# Substitutions in a minibinder against dephospho-CoA kinase

Target, dephospho-CoA kinase from Lactobacillaceae: MRIIGITGGIASGKSTVSNYLIRCGYSVVDADHVARQVVAPGTRGLKKIVQTFGPQILTDDGRLDRQKLGQVVFNSPNQLQRLNEILQPLIRQEIIRQLTALQRTDHQLIFLDAPLLFEQHYDTLCDLVMVVVVSPAIQLKRLMKRNQLTVEQAEARIKSQLPLGTKKTLADLVIDNDSTIARTEQQVQQWLDNVQ

Starting binder, 80 residues: VSPDLLTLTVTWDGDHISGEVELADPDDMSDEEVEAVIANLDAADLLATLLAGPGDEDSKEIFLEQAAAAIARLRERLAQ

Folding the sequences together gives this model.
Amino acid sequence: MRIIGITGGIASGKSTVSNYLIRCGYSVVDADHVARQVVAPGTRGLKKIVQTFGPQILTDDGRLDRQKLGQVVFNSPNQLQRLNEILQPLIRQEIIRQLTALQRTDHQLIFLDAPLLFEQHYDTLCDLVMVVVVSPAIQLKRLMKRNQLTVEQAEARIKSQLPLGTKKTLADLVIDNDSTIARTEQQVQQWLDNVQ
Amino acid sequence: VSPDLLTLTVTWDGDHISGEVELADPDDMSDEEVEAVIANLDAADLLATLLAGPGDEDSKEIFLEQAAAAIARLRERLAQ
Repeated sequence: MRIIGITGGIASGKSTVSNYLIRCGYSVVDADHVARQVVAPGTRGLKKIVQTFGPQILTDDGRLDRQKLGQVVFNSPNQLQRLNEILQPLIRQEIIRQLTALQRTDHQLIFLDAPLLFEQHYDTLCDLVMVVVVSPAIQLKRLMKRNQLTVEQAEARIKSQLPLGTKKTLADLVIDNDSTIARTEQQVQQWLDNVQ
Repeated sequence: VSPDLLTLTVTWDGDHISGEVELADPDDMSDEEVEAVIANLDAADLLATLLAGPGDEDSKEIFLEQAAAAIARLRERLAQ
């Protein structure tokens, strides 16, 4: 039983790899999806947020009102910190719960998909880490197209991130997403064939 | 956290989120200030995840990578 972390940088296309693994029948725990789960109606997370910030942060049907929550925590570092202190333990606990439940099955490989895997220390939950990378030229092109940025704007944003070269050094496995989806999936499949 | 140390600029138009991170020079911070700034940057992921809607994944990615780069700089400073 191995837990494989998946991460990548700006415009790397990490979802191509995660989607392929799901189609192959592997279990993928998505950290962003877990974060949304812990604040769904009826959860402890939502109850704690309401106790802290008041019921005005709910929609009429009892869901978290994104706009109203934003208004409460926006430009208020103390309120954002309170939100994080409530939810981060619940998110981490739910990730561990899901990984543990999957380990009770006869699965050989379980995947944890997290955009800030290293930065939030989720790599400590993993036996191996897979990093999805893209060349700087492709990264720039995708970023300009997706966000309608000038070359200068896109270069500035790429410059401010942790370099993909640094993440590659920390990775046990590197998947190159420079070319077609099929070629990216072939790299993943070749690795899966070698470890099974 | 003092606005002189960290500024998180988040623009939200009701449908889409975009954001920027401005970080003061970590060499000008005390260790306590660095730790406090890291804690606020850690919350940026939570904020982006909860506020982002469908179609915001690219903007969320950009904002989070700025936060990750800032955390990396701050942690590198603490390791010195």

The site has a hydrophobic patch, including target F74, L80, L83 and L87, and a charged region around target D32, E119, R146 and R157. The binder's strand 1 and helix 1 cover the patch, while helix 2 faces the charges. All structures and binding effects here are computed, not measured, and may be mistaken. Each variant is built on, and compared with, the template: the best design so far.

## 1. A68R

Problem: A68, in helix 2, rests against target E119. Does A68R help or harm predicted binding?

Solution: It helps, and this becomes the template. The pose shifts, and arginine meets target P115 and L116 and forms a salt bridge with D32. Positive charge probably suits these acidic surroundings.

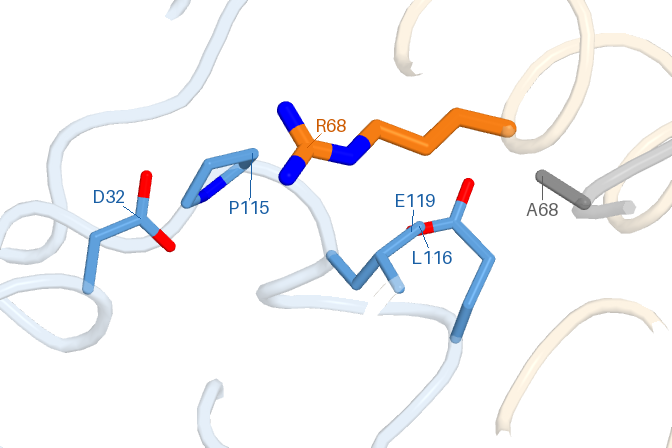
A68R beside target D32, P115, L116 and E119, with the old side chain gray, the new orange and target residues blue. These views use one predicted model apiece and draw its polar contacts as dashes; some don't hold up in repeat predictions, and the text doesn't count them.

## 2. L50A/L51A

Problem: In helix 1, L50 grazes target A35, V39 and L87, among others, while L51 contacts target R66 and G70. Is L50A/L51A beneficial, detrimental or neutral?

Solution: Strongly detrimental, by prediction. No reliable pose emerges. The alanines probably remove too much hydrophobic surface, though their effects cannot be separated.

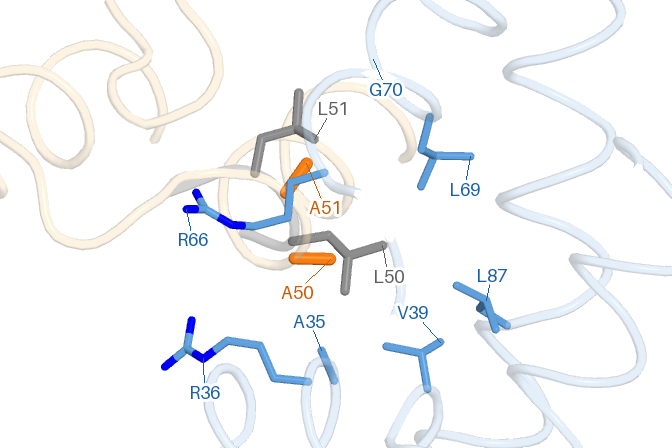
L50A/L51A laid onto the earlier pose, near target V39, R66, G70 and L87.

## 3. L50V

Problem: L50 also brushes target R66 and L83. In what direction, if any, does L50V move predicted binding?

Solution: Downward. Valine settles against target A35, V39 and L87, but the pose shifts and binder L46 loses target L87. The rearrangement may cost more than it gains.

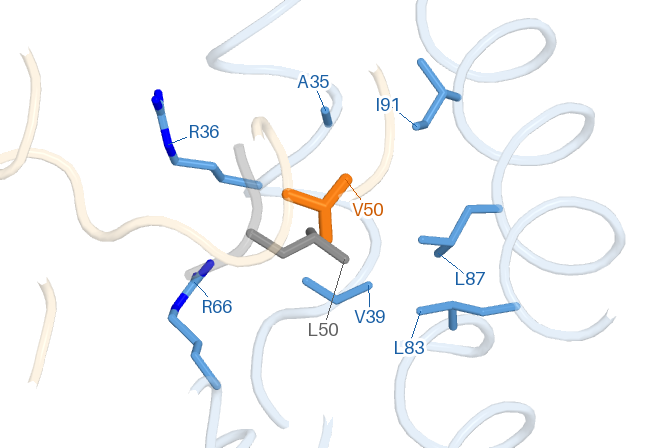
L50V among target A35, V39, R66 and L87.

## 4. V10M/D15L

Problem: V10, in strand 1, touches target F74, and loop residue D15 forms a salt bridge with target R66. Does V10M/D15L help or harm?

Solution: It harms predicted binding greatly, leaving no dependable pose. Crowding by methionine, loss of the charge pair, or both could be responsible.

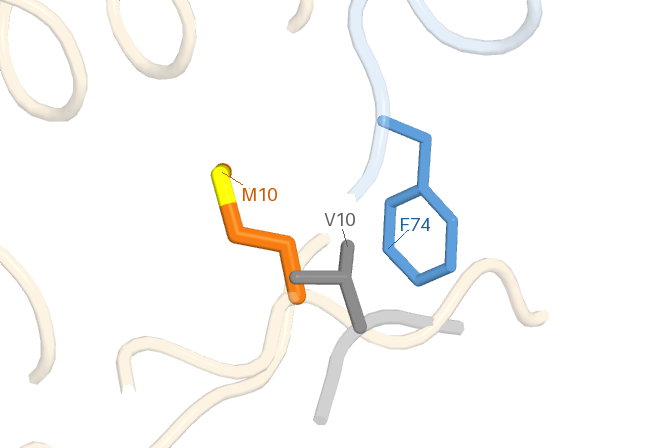
V10M beside target F74.

## 5. D45T/L50V

Problem: In helix 1, D45 skims target L116, and L50 sits loosely by target V39 and L87. Which label fits D45T/L50V: beneficial, detrimental or neutral?

Solution: Beneficial in the model, and both substitutions enter the template. In a shifted pose, threonine meets target L116 and valine target L87. Since L50V alone does worse, D45T makes the difference here, perhaps by removing negative charge near target D32.

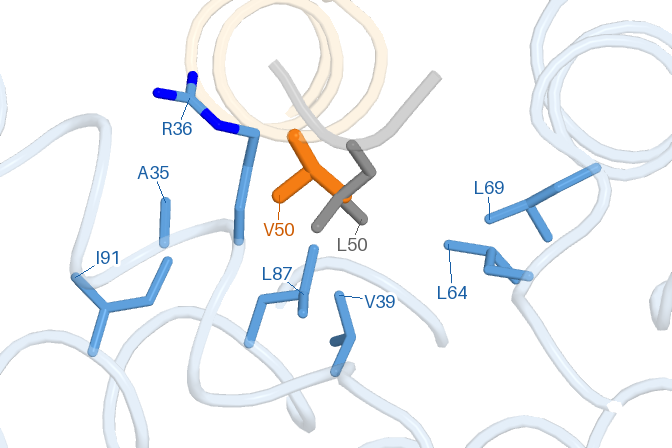
L50V near target A35, V39, L87 and I91.

## 6. N40L

Problem: N40, in helix 1, lies against target P77. Which way, if any, does N40L move predicted binding?

Solution: Downward. Leucine adds contacts with target L80 and Q81, but salt bridges to target R157 and K167 disappear elsewhere, possibly outweighing the extra packing.

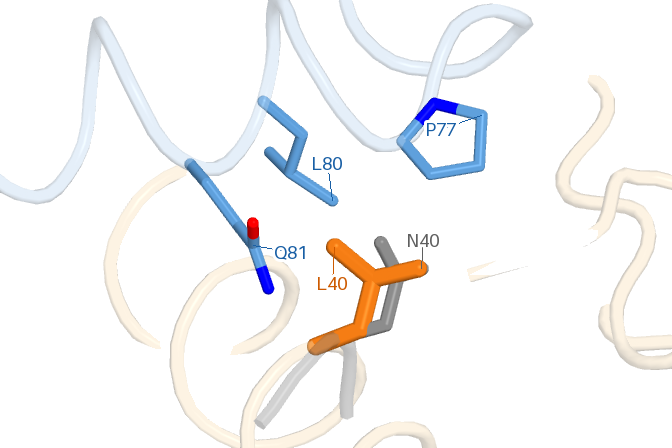
N40L beside target P77, L80 and Q81.

## 7. N40V

Problem: Take the same asparagine against target P77. Does N40V help or harm?

Solution: It harms predicted binding. Valine scarcely reaches target P77 and L80. With both hydrophobic replacements behind it, asparagine's polar amide seems to matter.

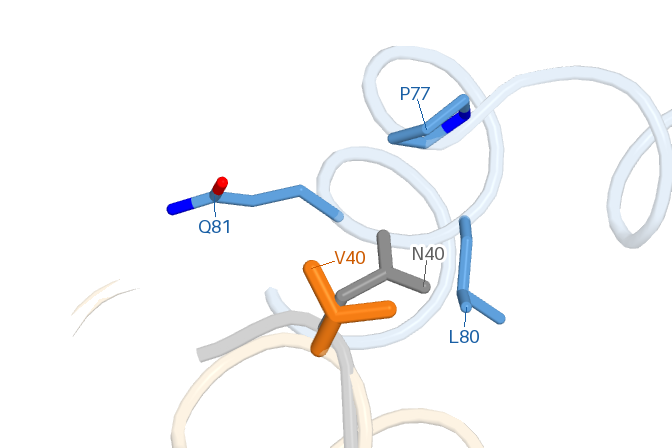
N40V beside target P77, L80 and Q81.

## 8. A39S

Problem: The backbone of A39, in helix 1, hydrogen-bonds to target Q81. Is A39S beneficial, detrimental or neutral?

Solution: Neutral by prediction, so alanine stays. Serine adds a hydrogen bond to target Q81, which may merely replace one with water.

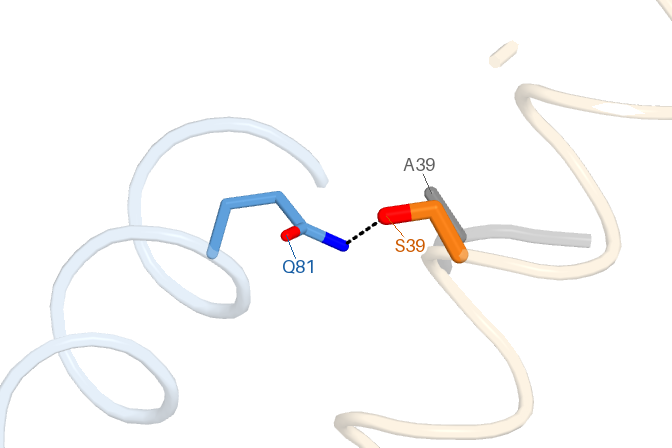
A39S beside target Q81.

## 9. A48F/I62D

Problem: A48, in helix 1, has no steady partner; I62, in helix 2, touches target L143 and R157. Where does A48F/I62D take predicted binding?

Solution: Upward, and both are carried forward. Phenylalanine meets target F74, while aspartate contacts target N147 and forms a salt bridge with R157. Aromatic packing, charge pairing or both may explain the gain.

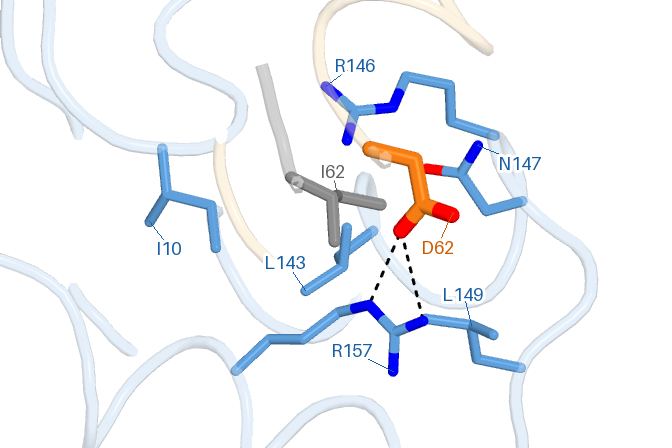
I62D among target L143, R146, N147 and R157.

## 10. N40L/R68Q

Problem: N40 touches target P77. R68 hydrogen-bonds to the backbone of target P115 and pairs with E119, close to K167. Does N40L/R68Q help or harm?

Solution: It harms predicted binding. Leucine contacts target P77 and Q81, and glutamine trades the salt bridge to target E119 for a hydrogen bond. N40L already does worse alone, so the contribution of R68Q is uncertain.

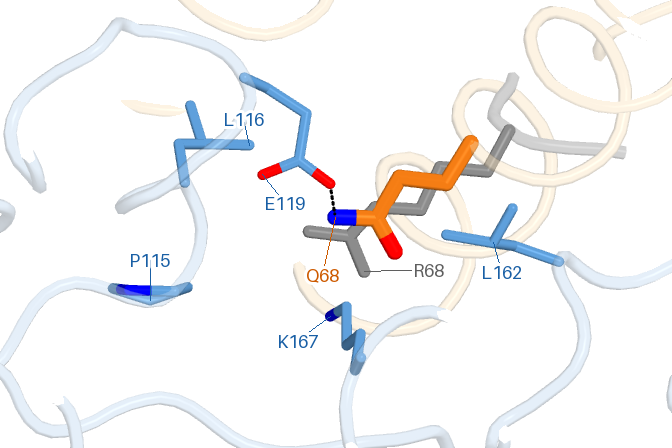
R68Q near target P115, E119 and K167.

## 11. A39R/D58E

Problem: A39 bonds through its backbone to target Q81. D58, in helix 2, does likewise with target N147 and touches R146. Is A39R/D58E beneficial, detrimental or neutral?

Solution: Neutral in the model, and neither is kept. The bond to target N147 goes, but the Q81 and R146 contacts survive. The longer side chains apparently add little.

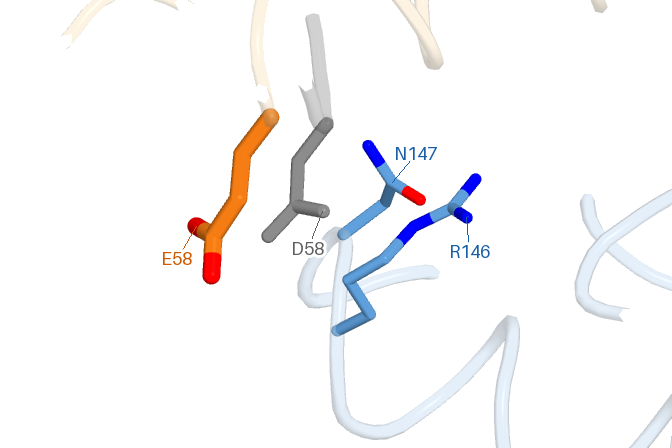
D58E beside target R146 and N147.

## 12. W12Q

Problem: W12, in strand 1, lies against target R66 and Q67. In what direction, if any, does W12Q move predicted binding?

Solution: Downward. Glutamine retains only target Q67. The broad tryptophan ring probably covers the neighbouring arginine better.

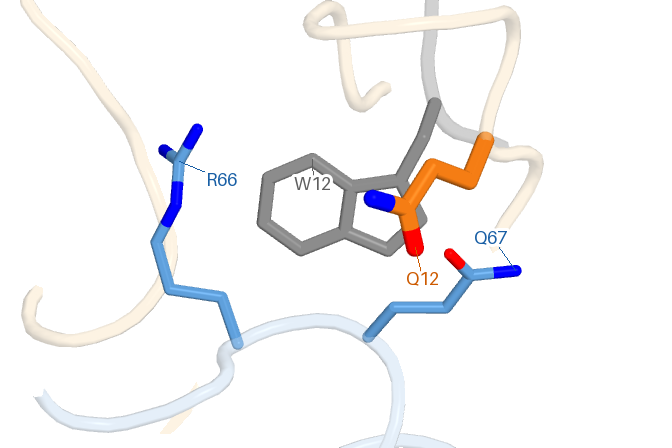
W12Q beside target R66 and Q67.

## 13. L47V

Problem: L47, in helix 1, nestles among target V73, F74, L80 and L83. Does L47V help or harm?

Solution: It helps predicted binding greatly and joins the template. Valine exchanges target V73 for N84, and binder V50 now reaches target V39. The shorter side chain may let the helix sit more snugly.

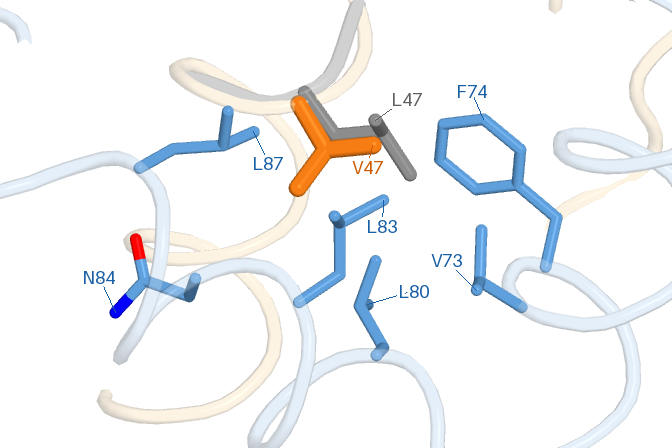
L47V among target V73, F74, L80, L83 and N84.

## 14. R73E

Problem: R73, in helix 2, makes no lasting target contact. Is R73E beneficial, detrimental or neutral?

Solution: Neutral by prediction, and the template stands. Glutamate finds no partner either, which likely explains why reversing the charge matters little.

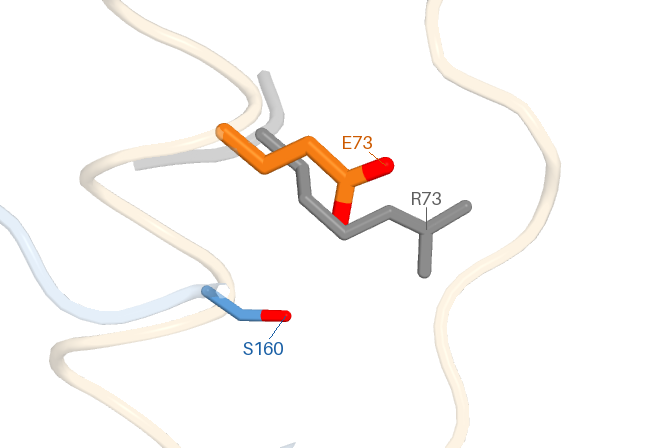
R73E with target S160.

## 15. L51Y/A52Q

Problem: L51 contacts target R66, and loop residue A52 grazes target R36 and R66. Which way, if any, does L51Y/A52Q move predicted binding?

Solution: Sharply downward. Tyrosine adds contacts with target L69 and F74, glutamine remains peripheral, and binder P54 loses target R36. These changes do not explain so large a drop.

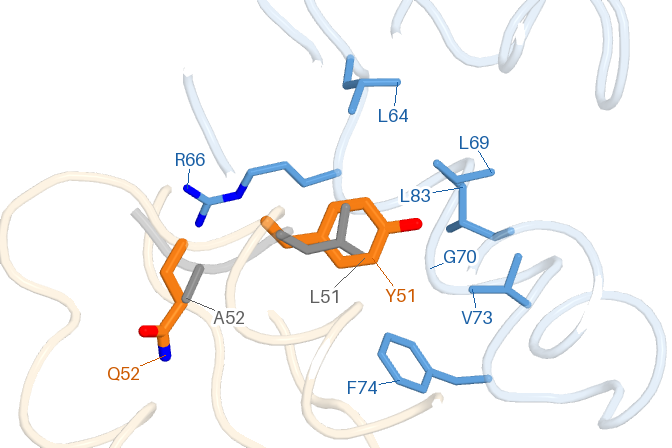
L51Y/A52Q near target R66, L69 and F74.

## 16. Q66R

Problem: Binder Q66, in helix 2, leans on target R157. Does Q66R help or harm predicted binding?

Solution: Neither, really, so glutamine stays. Arginine brings like charge near target R157, perhaps offset by a new salt bridge between binder D58 and target R146.

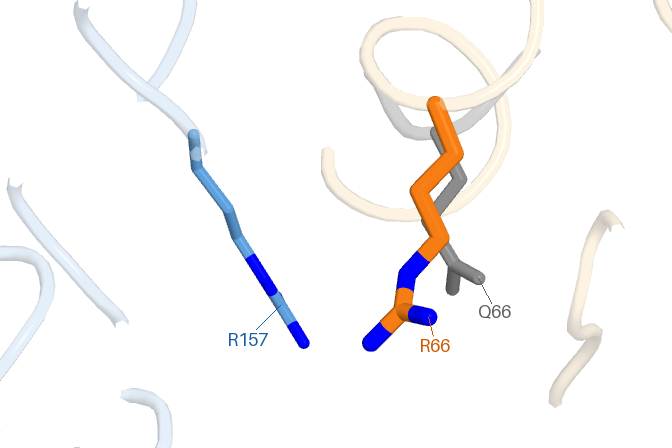
Q66R beside target R157.

## 17. F48Y

Problem: F48, in helix 1, rests against target F74. Is F48Y beneficial, detrimental or neutral?

Solution: Neutral in the model, so phenylalanine stays. Tyrosine keeps that contact, suggesting that the ring does the work and the hydroxyl adds little.

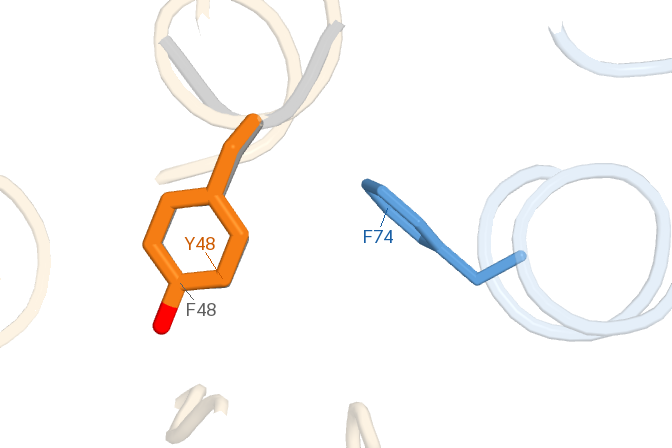
F48Y beside target F74.

## What the target wants

The best design overall is variant 13, carrying D45T/L47V/A48F/L50V/I62D/A68R. It is predicted to bind far better than the start, with a confidently modelled interface.

Final binder: VSPDLLTLTVTWDGDHISGEVELADPDDMSDEEVEAVIANLDAATLVFTVLAGPGDEDSKEDFLEQARAAIARLRERLAQ

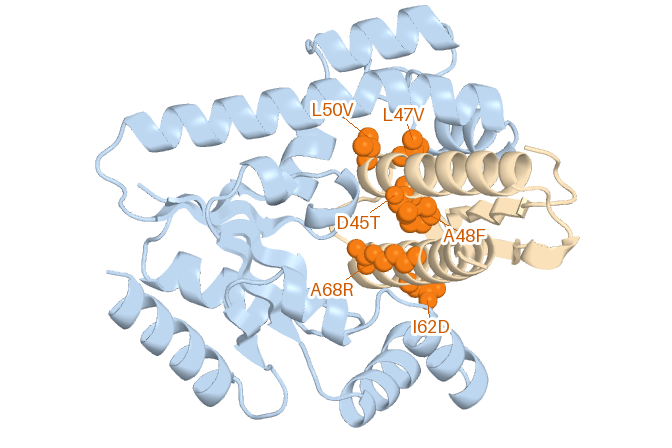
The final complex, with the target pale blue, the binder pale orange and side chains that differ from the start as orange spheres.

On the hydrophobic patch, the predictions favor close fit over bulk. Binder V47, against target F74, L80 and L83, is the clearest case, with binder L46 and V50 covering target L87. That valine at 50 is favored only in the company of uncharged T45. Binder V10 and an aromatic ring at 48 meet target F74, binder W12 and L51 cover target R66, and asparagine is preferred at 40.

Along helix 2, they favor complementary charge: arginine at 68 near target E119, and aspartate at 62 facing target R157, although the latter is tested only together with F48. Binder K60 and E65 also pair with target D32 and R146, respectively.

The predictions argue against leucine or valine at binder position 40 and glutamine at 12, and strongly against the pairs L50A/L51A, V10M/D15L and L51Y/A52Q. The substitutions tried at 39, 58, 66 and 73 make little predicted difference.